Student: This site centers on a helical asparagine, whose amide can both give and accept hydrogen bonds. The target is a carboxymuconolactone decarboxylase-like domain-containing protein from Pseudomonadota, and the binder is a nanobody, numbered sequentially.

Target: MIDSLAGIAPDFARYLIEFPFGDIYSRPGLDLRSREIAVVAALTAMGNAAPQLKVHLQAALNVGVTREEIVEVIMQMAVYAGFPAALNGLTAAREVFAAQEEGMS

Starting nanobody: QVQLQESGGGLVQAGGSLRLSCAASGSTDGVLYDTWYRQAPGKQREWVATMDFDGRTGYASSVEGRFTLSRDNAKNTVYLQMNSLKPEDTAVYYCNLLRTGGSYWGQGTQVTVSS

Here is the predicted structure of the unmutated complex.
């Protein structure tokens, strides 16, 4: 739990896991791979949540989405959210890919 | 902070078995995914298997039916049971623990399968 939330919203870290992941993500109508692709697209297009985008870029990799597929999804967001949002998404992806290589080397 | 210790790698004959462990020390809040990757010399890294926050598992097609992922929450440890090993499984195996605050990587454990 983030210490800064303990004084304001002490249960928020639990809610952050239980509703999105326990309730929504566990529904059978869409697989985790597709859900993480959708999240990467949404966070790229919103453009204002880079730390959460980086978490979900790694999440996508962890459920078998490839680096190539991630790049394609982010590039596609230039059509709907403009080039600045897509370029920021690509920067976040490069940082995640670099951290993955560093952790593995 | 969280520290990961991977273990269980080694040299094994084709058809044999190994069990890899990834033990986390320290507090890990906000569990999302526990994942194994592997990287063979001269190859790109390959996703192997993932367990989600509900304990559901997914596997790469190249290992499905032969590898089994499990988790012991009391020991804060993730296991990869590798059966019916083939020379193509030779690689350094890495675990990644993804949490709401970021991810943690192990340093890798070598698995070598001889024919």
């Amino acid at each position: 739990m983030i210490d800064s939330l303990a004084g304001i919203a002490p249960d928020f870290a639990r809610y952050l896991i239980e509703f999105p992941f326990g309730d929504i993500y566990s529904r059978p109508g869409l697989d985790l791979r597709s859900r993480e692709i959708a999240v990467v697209a949404a966070l790229t297009a919103m453009g204002n949540a880079a730390p959460q985008l980086k978490v979900h870029l790694q999440a996508a990799l962890n459920v078998g989405v490839t680096r190539e597929e991630i790049v394609e999804v982010i590039m596609q967001m230039a059509v709907y959210a403009g080039f600045p949002a897509a370029l920021n998404g690509l920067t976040a992806a490069r940082e995640v890919f670099a951290a993955q290589e560093e952790g593995m080397s | 902070q969280v520290q990961l210790q991977e273990s269980g790698g080694g040299l094994v004959q084709a058809g044999g078995s190994l069990r890899l462990s990834c033990a986390a020390s320290g507090s890990t809040d906000g569990v999302l995914y526990d994942t194994w990757y592997r990287q063979a010399p001269g190859k790109q890294r390959e996703w192997v298997a993932t367990m989600d926050f509900d304990g559901r598992t997914g596997y790469a097609s190249s290992v499905e039916g032969r590898f089994t992922l499990s988790r012991d929450n009391a020991k804060n440890t993730v296991y990869l049971q590798m059966n019916s090993l083939k020379p193509e499984d030779t690689a350094v195996y890495y675990c990644n623990l993804l949490r709401t605050g970021g991810s943690y990587w192990g340093q890798g454990t070598q698995v070598t399968v001889s024919s």

What surrounds that asparagine?

Tutor: It is target N62, hydrogen-bonded through its side chain or backbone to binder T35, Y37, W47, T50 and N96. Beside it, binder Y33 bonds to target E36 and rests against A59, N62 and V63. These structures and all the outcomes are computed, so even plausible effects on binding remain unmeasured.

Student: What happens with D to Y at position 29 in CDR1 and S to G at position 103 in CDR3?

Tutor: The variant comes out level in the prediction. The tyrosine reaches target I2 and D3, while glycine gives up a faint touch on Q58. The starting design remains the baseline.

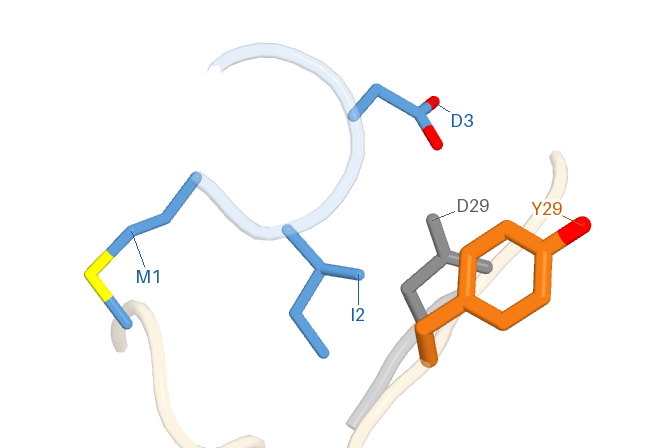
D to Y at position 29 near target M1, I2 and D3, with the old side chain gray, the new orange and target residues blue. The close-ups each come from a single predicted structure, whose polar contacts are dashed; only those that persist from model to model count as bonds in the text.

Student: And Y to L at position 33 with T to V at position 35, both in CDR1?

Tutor: It is far less likely to bind, by the model, which finds no reliable placement. Both replacements remove hydroxyls, so the lost bonds to target E36 and N62 are plausible causes.

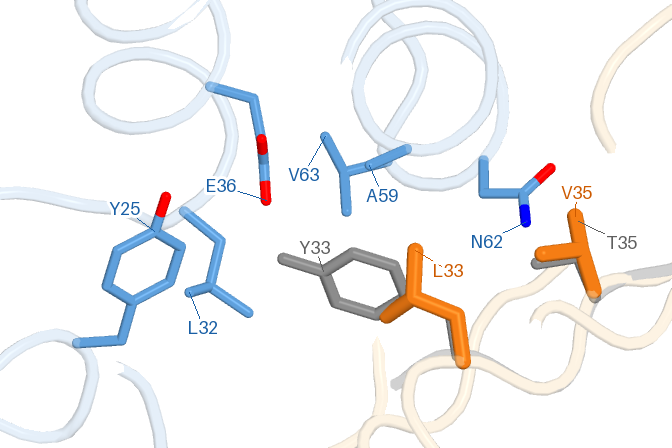
Y to L at position 33 and T to V at position 35, overlaid on the earlier pose near target E36 and N62.

Student: In CDR2, what about T to K at position 50 and R to G at position 56?

Tutor: The score barely distinguishes it from the baseline, which stays. Bonds to the backbone of target N62 and S26 disappear, though binder F53 gains contact with target L32, perhaps compensating.

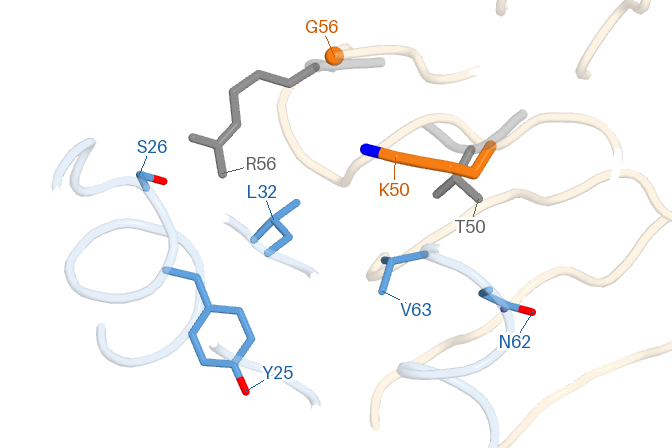
T to K at position 50 and R to G at position 56 near target S26 and N62.

Student: V to I at position 31 in CDR1, with T to A at position 50?

Tutor: This comes out behind in the prediction. Isoleucine only grazes target I17, alanine hardly reaches N62, and binder W47 stops packing against N62. Thinner packing may matter more than threonine's hydrogen bond, which the lysine variant also lacks.

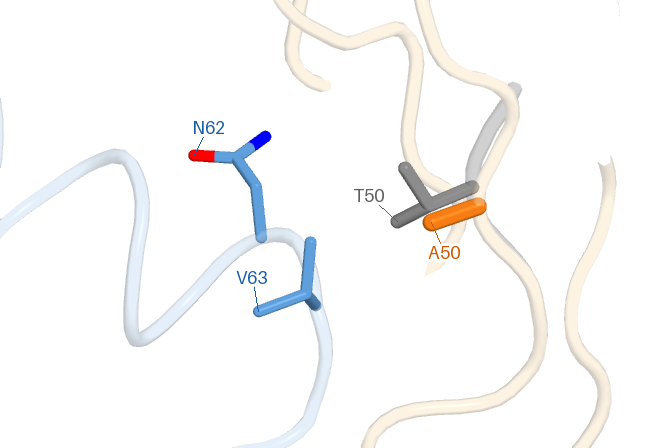
T to A at position 50 near target N62 and V63.

Student: D to H at position 52 in CDR2, with T to L at position 100 in CDR3?

Tutor: It is superior by the score and becomes the baseline. Where threonine meets only target I17, leucine meets I2, L16, I17 and F21, a hydrophobic cluster that should suit it. Histidine adds target Y25 to an existing contact with target L32, so either replacement may contribute.

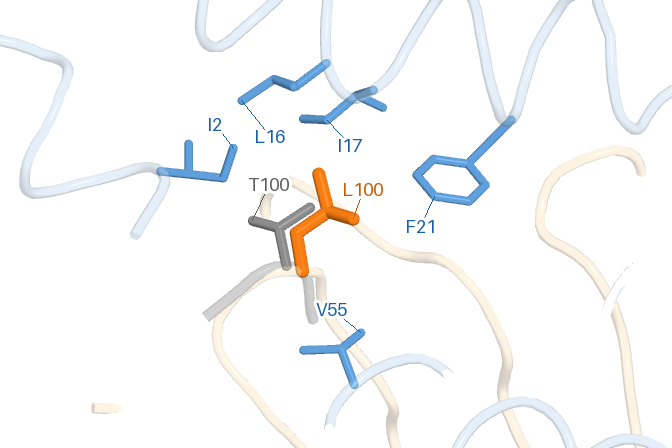
T to L at position 100 among target I2, L16, I17 and F21.

Student: G to Y at position 30 in CDR1, with S to F at position 103?

Tutor: By the model, it is about equally likely to bind, so neither is kept. The tyrosine covers target I2, A13 and I17, and the phenylalanine Q58, V96 and A99, but binder D54 loses its bond to target S26. More contact need not mean progress.

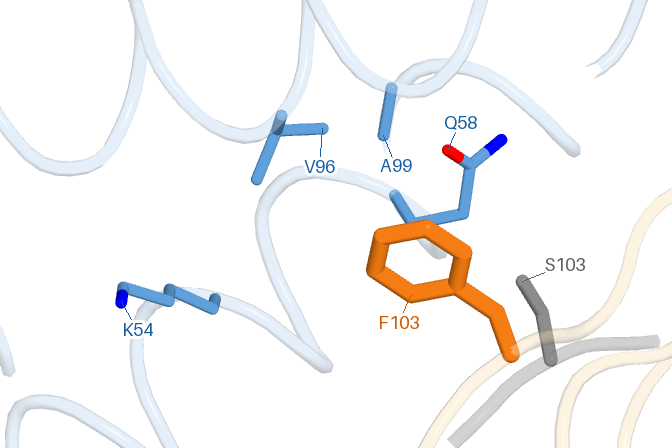
S to F at position 103 near target Q58, V96 and A99.

Student: Y to Q at position 33 and T to N at position 35?

Tutor: The prediction puts it far behind, with no dependable pose. Both amides can hydrogen-bond, so polarity alone seems insufficient around target E36 and N62; shape and reach probably count too.

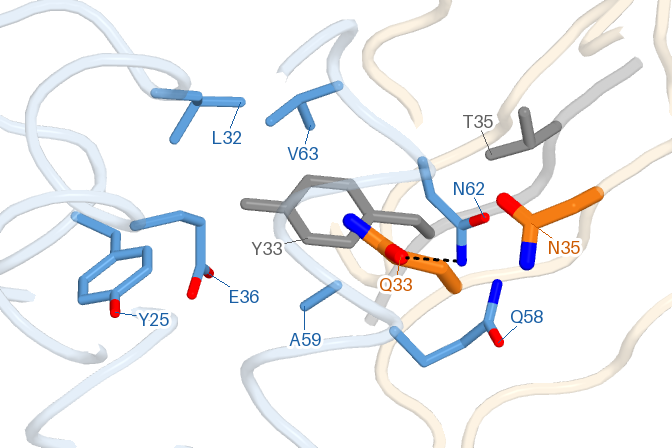
Y to Q at position 33 and T to N at position 35 near target E36 and N62.

Student: Within CDR1, G to N at position 30 and L to I at position 32?

Tutor: This variant is more likely to bind, by the model, and both replacements carry forward. Asparagine settles against target I17, which glycine only brushes, and isoleucine keeps leucine's contact with F21. Elsewhere, binder H52 bonds to the backbone of target F21, and binder R99 forms a salt bridge with target D3. The benefit may be indirect.

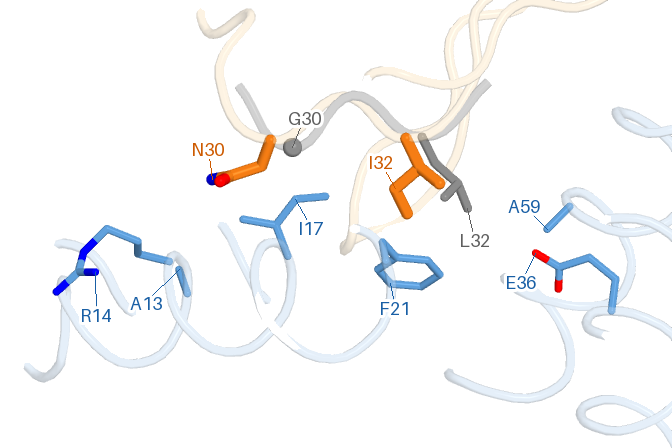
G to N at position 30 and L to I at position 32 near target I17 and F21.

Student: T to I at position 35, with R to N at position 99 in CDR3?

Tutor: It is far inferior by the score, and its placement is uncertain. Isoleucine has no hydroxyl for target N62, and asparagine no charge for D3. Either loss could be responsible.

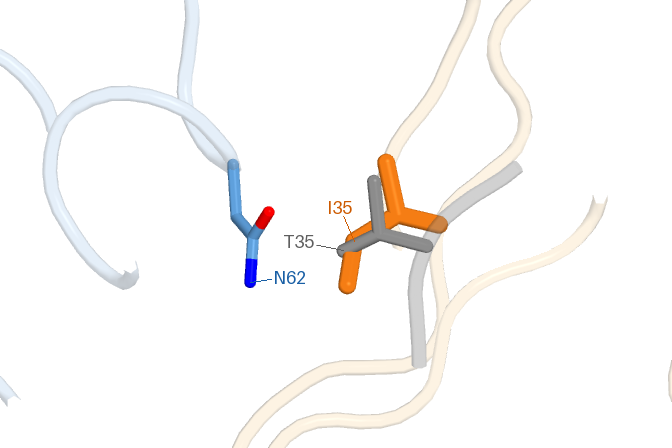
T to I at position 35 beside target N62.

Student: Y to R at position 33 with T to V at position 35?

Tutor: That comes out far behind in the prediction. Arginine forms a salt bridge with target E36 and bonds to the backbone of A59, but tyrosine's broad packing disappears. Valine touches target N62 without bonding. Charge pairing apparently cannot cover those losses.

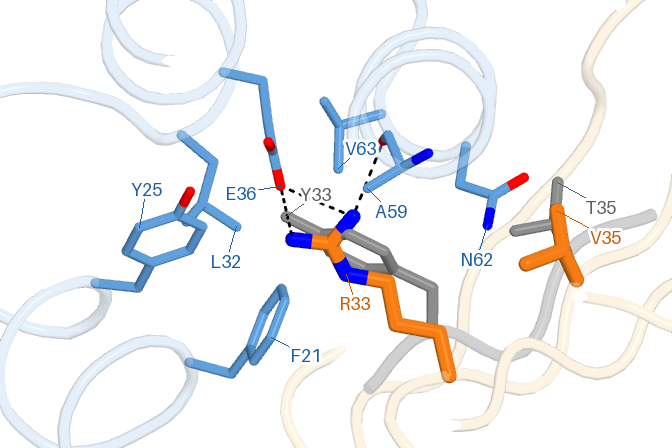
Y to R at position 33 and T to V at position 35 near target E36, A59 and N62.

Student: And Y to R at position 33 with L to I at position 100?

Tutor: The model finds it far less likely to bind and offers no trustworthy pose. Binder T35 is intact here, which casts suspicion on losing the tyrosine, though isoleucine might also fit the target's hydrophobic cluster poorly.

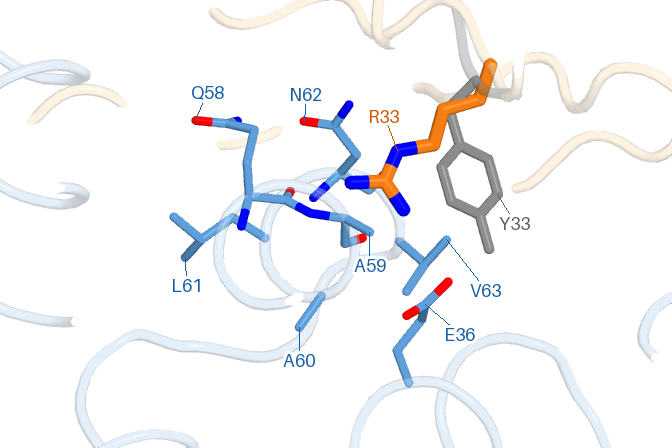
Y to R at position 33, overlaid on the earlier pose near target E36, A59 and N62.

Student: In CDR3, L to M at position 98 and R to H at position 99?

Tutor: By the score, it is inferior. Methionine keeps leucine's contacts with target Q58 and A59, whereas histidine makes no lasting contact. The missing salt bridge to target D3 is the likelier cause.

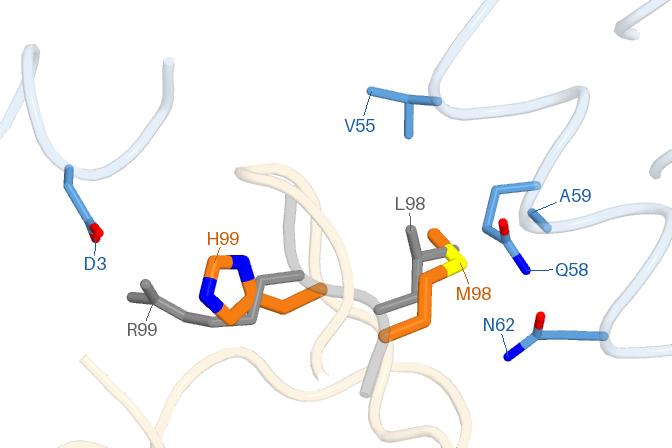
L to M at position 98 and R to H at position 99 near target D3, Q58 and A59.

Student: T to L at position 50, with G to L at position 101 in CDR3?

Tutor: It falls behind in the prediction. Binder L50 keeps target V63 but loses both packing and bonding with N62. Binder L101 gains firmer contact with target I2, seemingly too little to compensate.

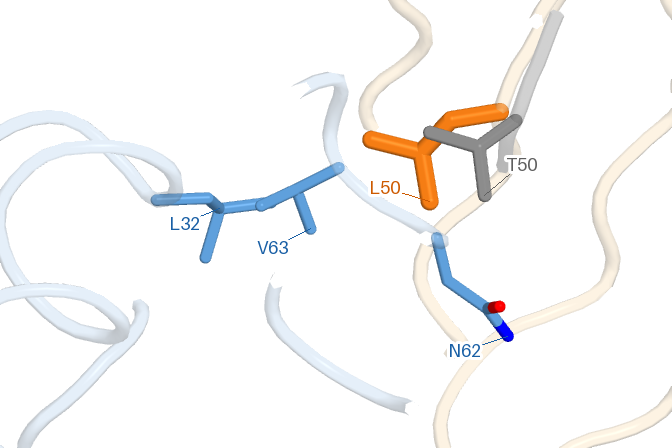
T to L at position 50 near target N62 and V63.

Student: N to E at position 30 and L to R at position 100?

Tutor: Binding is far less likely, by the model. Glutamate still meets target I17, but arginine loses L16 and F21 and brings charge to a greasy surface, probably a poor match. Binder R99 also loses its bridge to target D3.

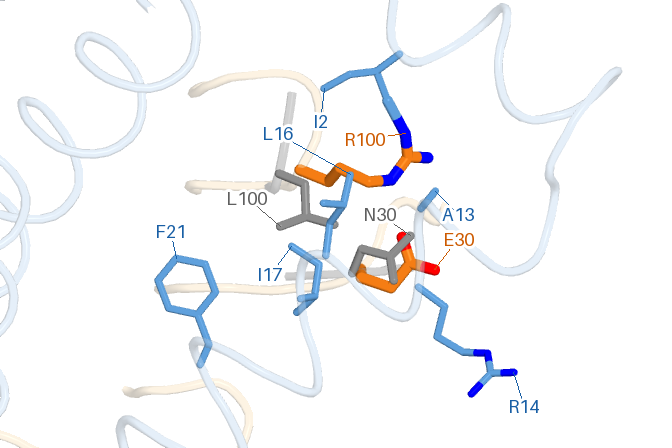
N to E at position 30 and L to R at position 100 near target I2, L16, I17 and F21.

Student: F to L at position 53 in CDR2, with S to A at position 103?

Tutor: It comes out ahead in the prediction and becomes the baseline. Leucine retains target F21 while giving up I17 and G22, and alanine sits against Q58, which serine only skims. The contacts do not clearly explain the gain.

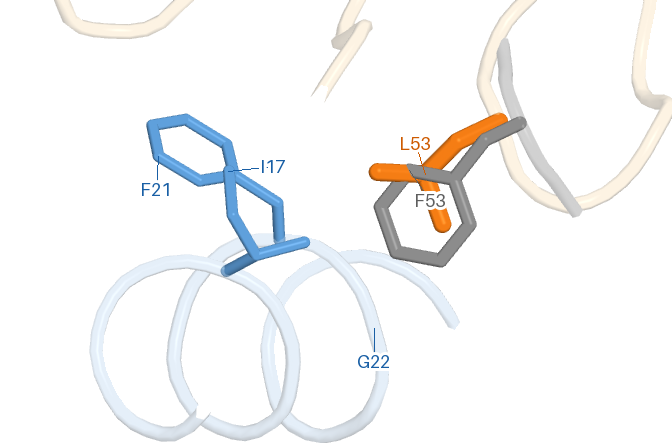
F to L at position 53 near target I17, F21 and G22.

Student: L to Y at position 53, with L to F at position 98 in CDR3?

Tutor: The score marks it far inferior. Tyrosine adds a bond to the backbone of target G22, and phenylalanine spreads beyond Q58 and A59 onto F21, V55 and N62. However, binder Y33 stops packing on target E36, and binder Y37 loses a bond to target N62. The added bulk may disturb the central contacts.

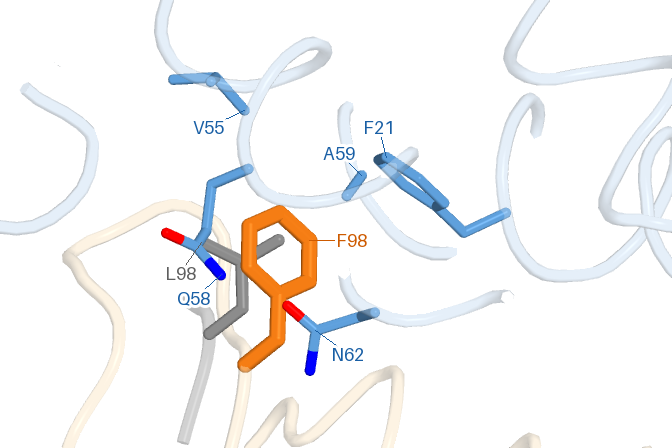
L to F at position 98 among target F21, V55, Q58, A59 and N62.

Student: Y to H at position 33, with N to Y at position 96 in CDR3?

Tutor: It lands far behind in the prediction, without a convincing pose. Histidine may be too short to reach target E36, and a tyrosine may crowd N62 where the binder's asparagine bonds to it.

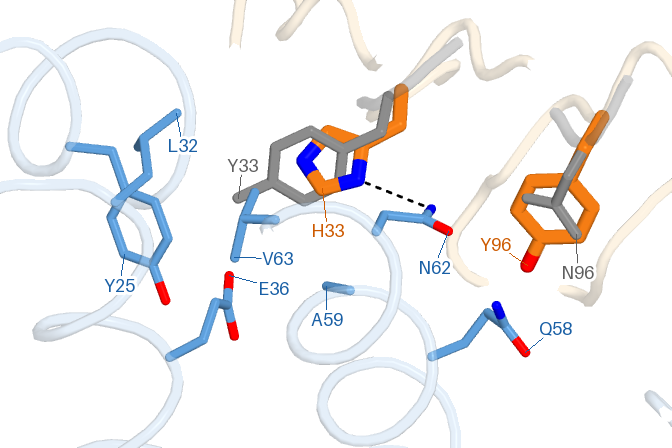
Y to H at position 33 and N to Y at position 96 near target E36 and N62.

Student: Which design is best overall?

Tutor: The baseline carrying N30, I32, H52, L53, L100 and A103. It is far superior to the start by the score, with a confidently predicted interface.

Its sequence: QVQLQESGGGLVQAGGSLRLSCAASGSTDNVIYDTWYRQAPGKQREWVATMHLDGRTGYASSVEGRFTLSRDNAKNTVYLQMNSLKPEDTAVYYCNLLRLGGAYWGQGTQVTVSS

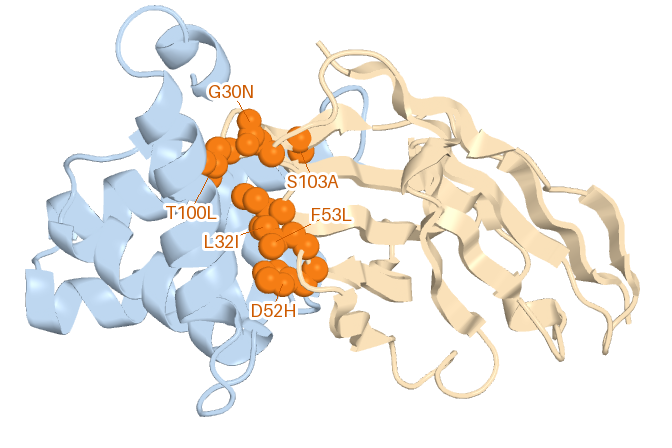
The final complex, with the target pale blue, the binder pale orange and side chains that differ from the start as orange spheres.

Student: So what does this target want from a binder?

Tutor: The predictions favor a close-fitting hydrogen-bond network around target N62, supplied by binder T35, Y37, W47, T50 and N96, with binder Y33 bonding to target E36 and covering A59 and V63. They also favor leucine at binder position 100 for the cluster of target I2, L16, I17 and F21, arginine at 99 for target D3, and moderate aliphatic side chains at 32, 53 and 98.

Because replacements come in pairs, individual roles remain inferences. Still, the predictions argue against replacing binder Y33 or T35, putting charge into the hydrophobic cluster, or crowding target N62 with large rings merely to add contact.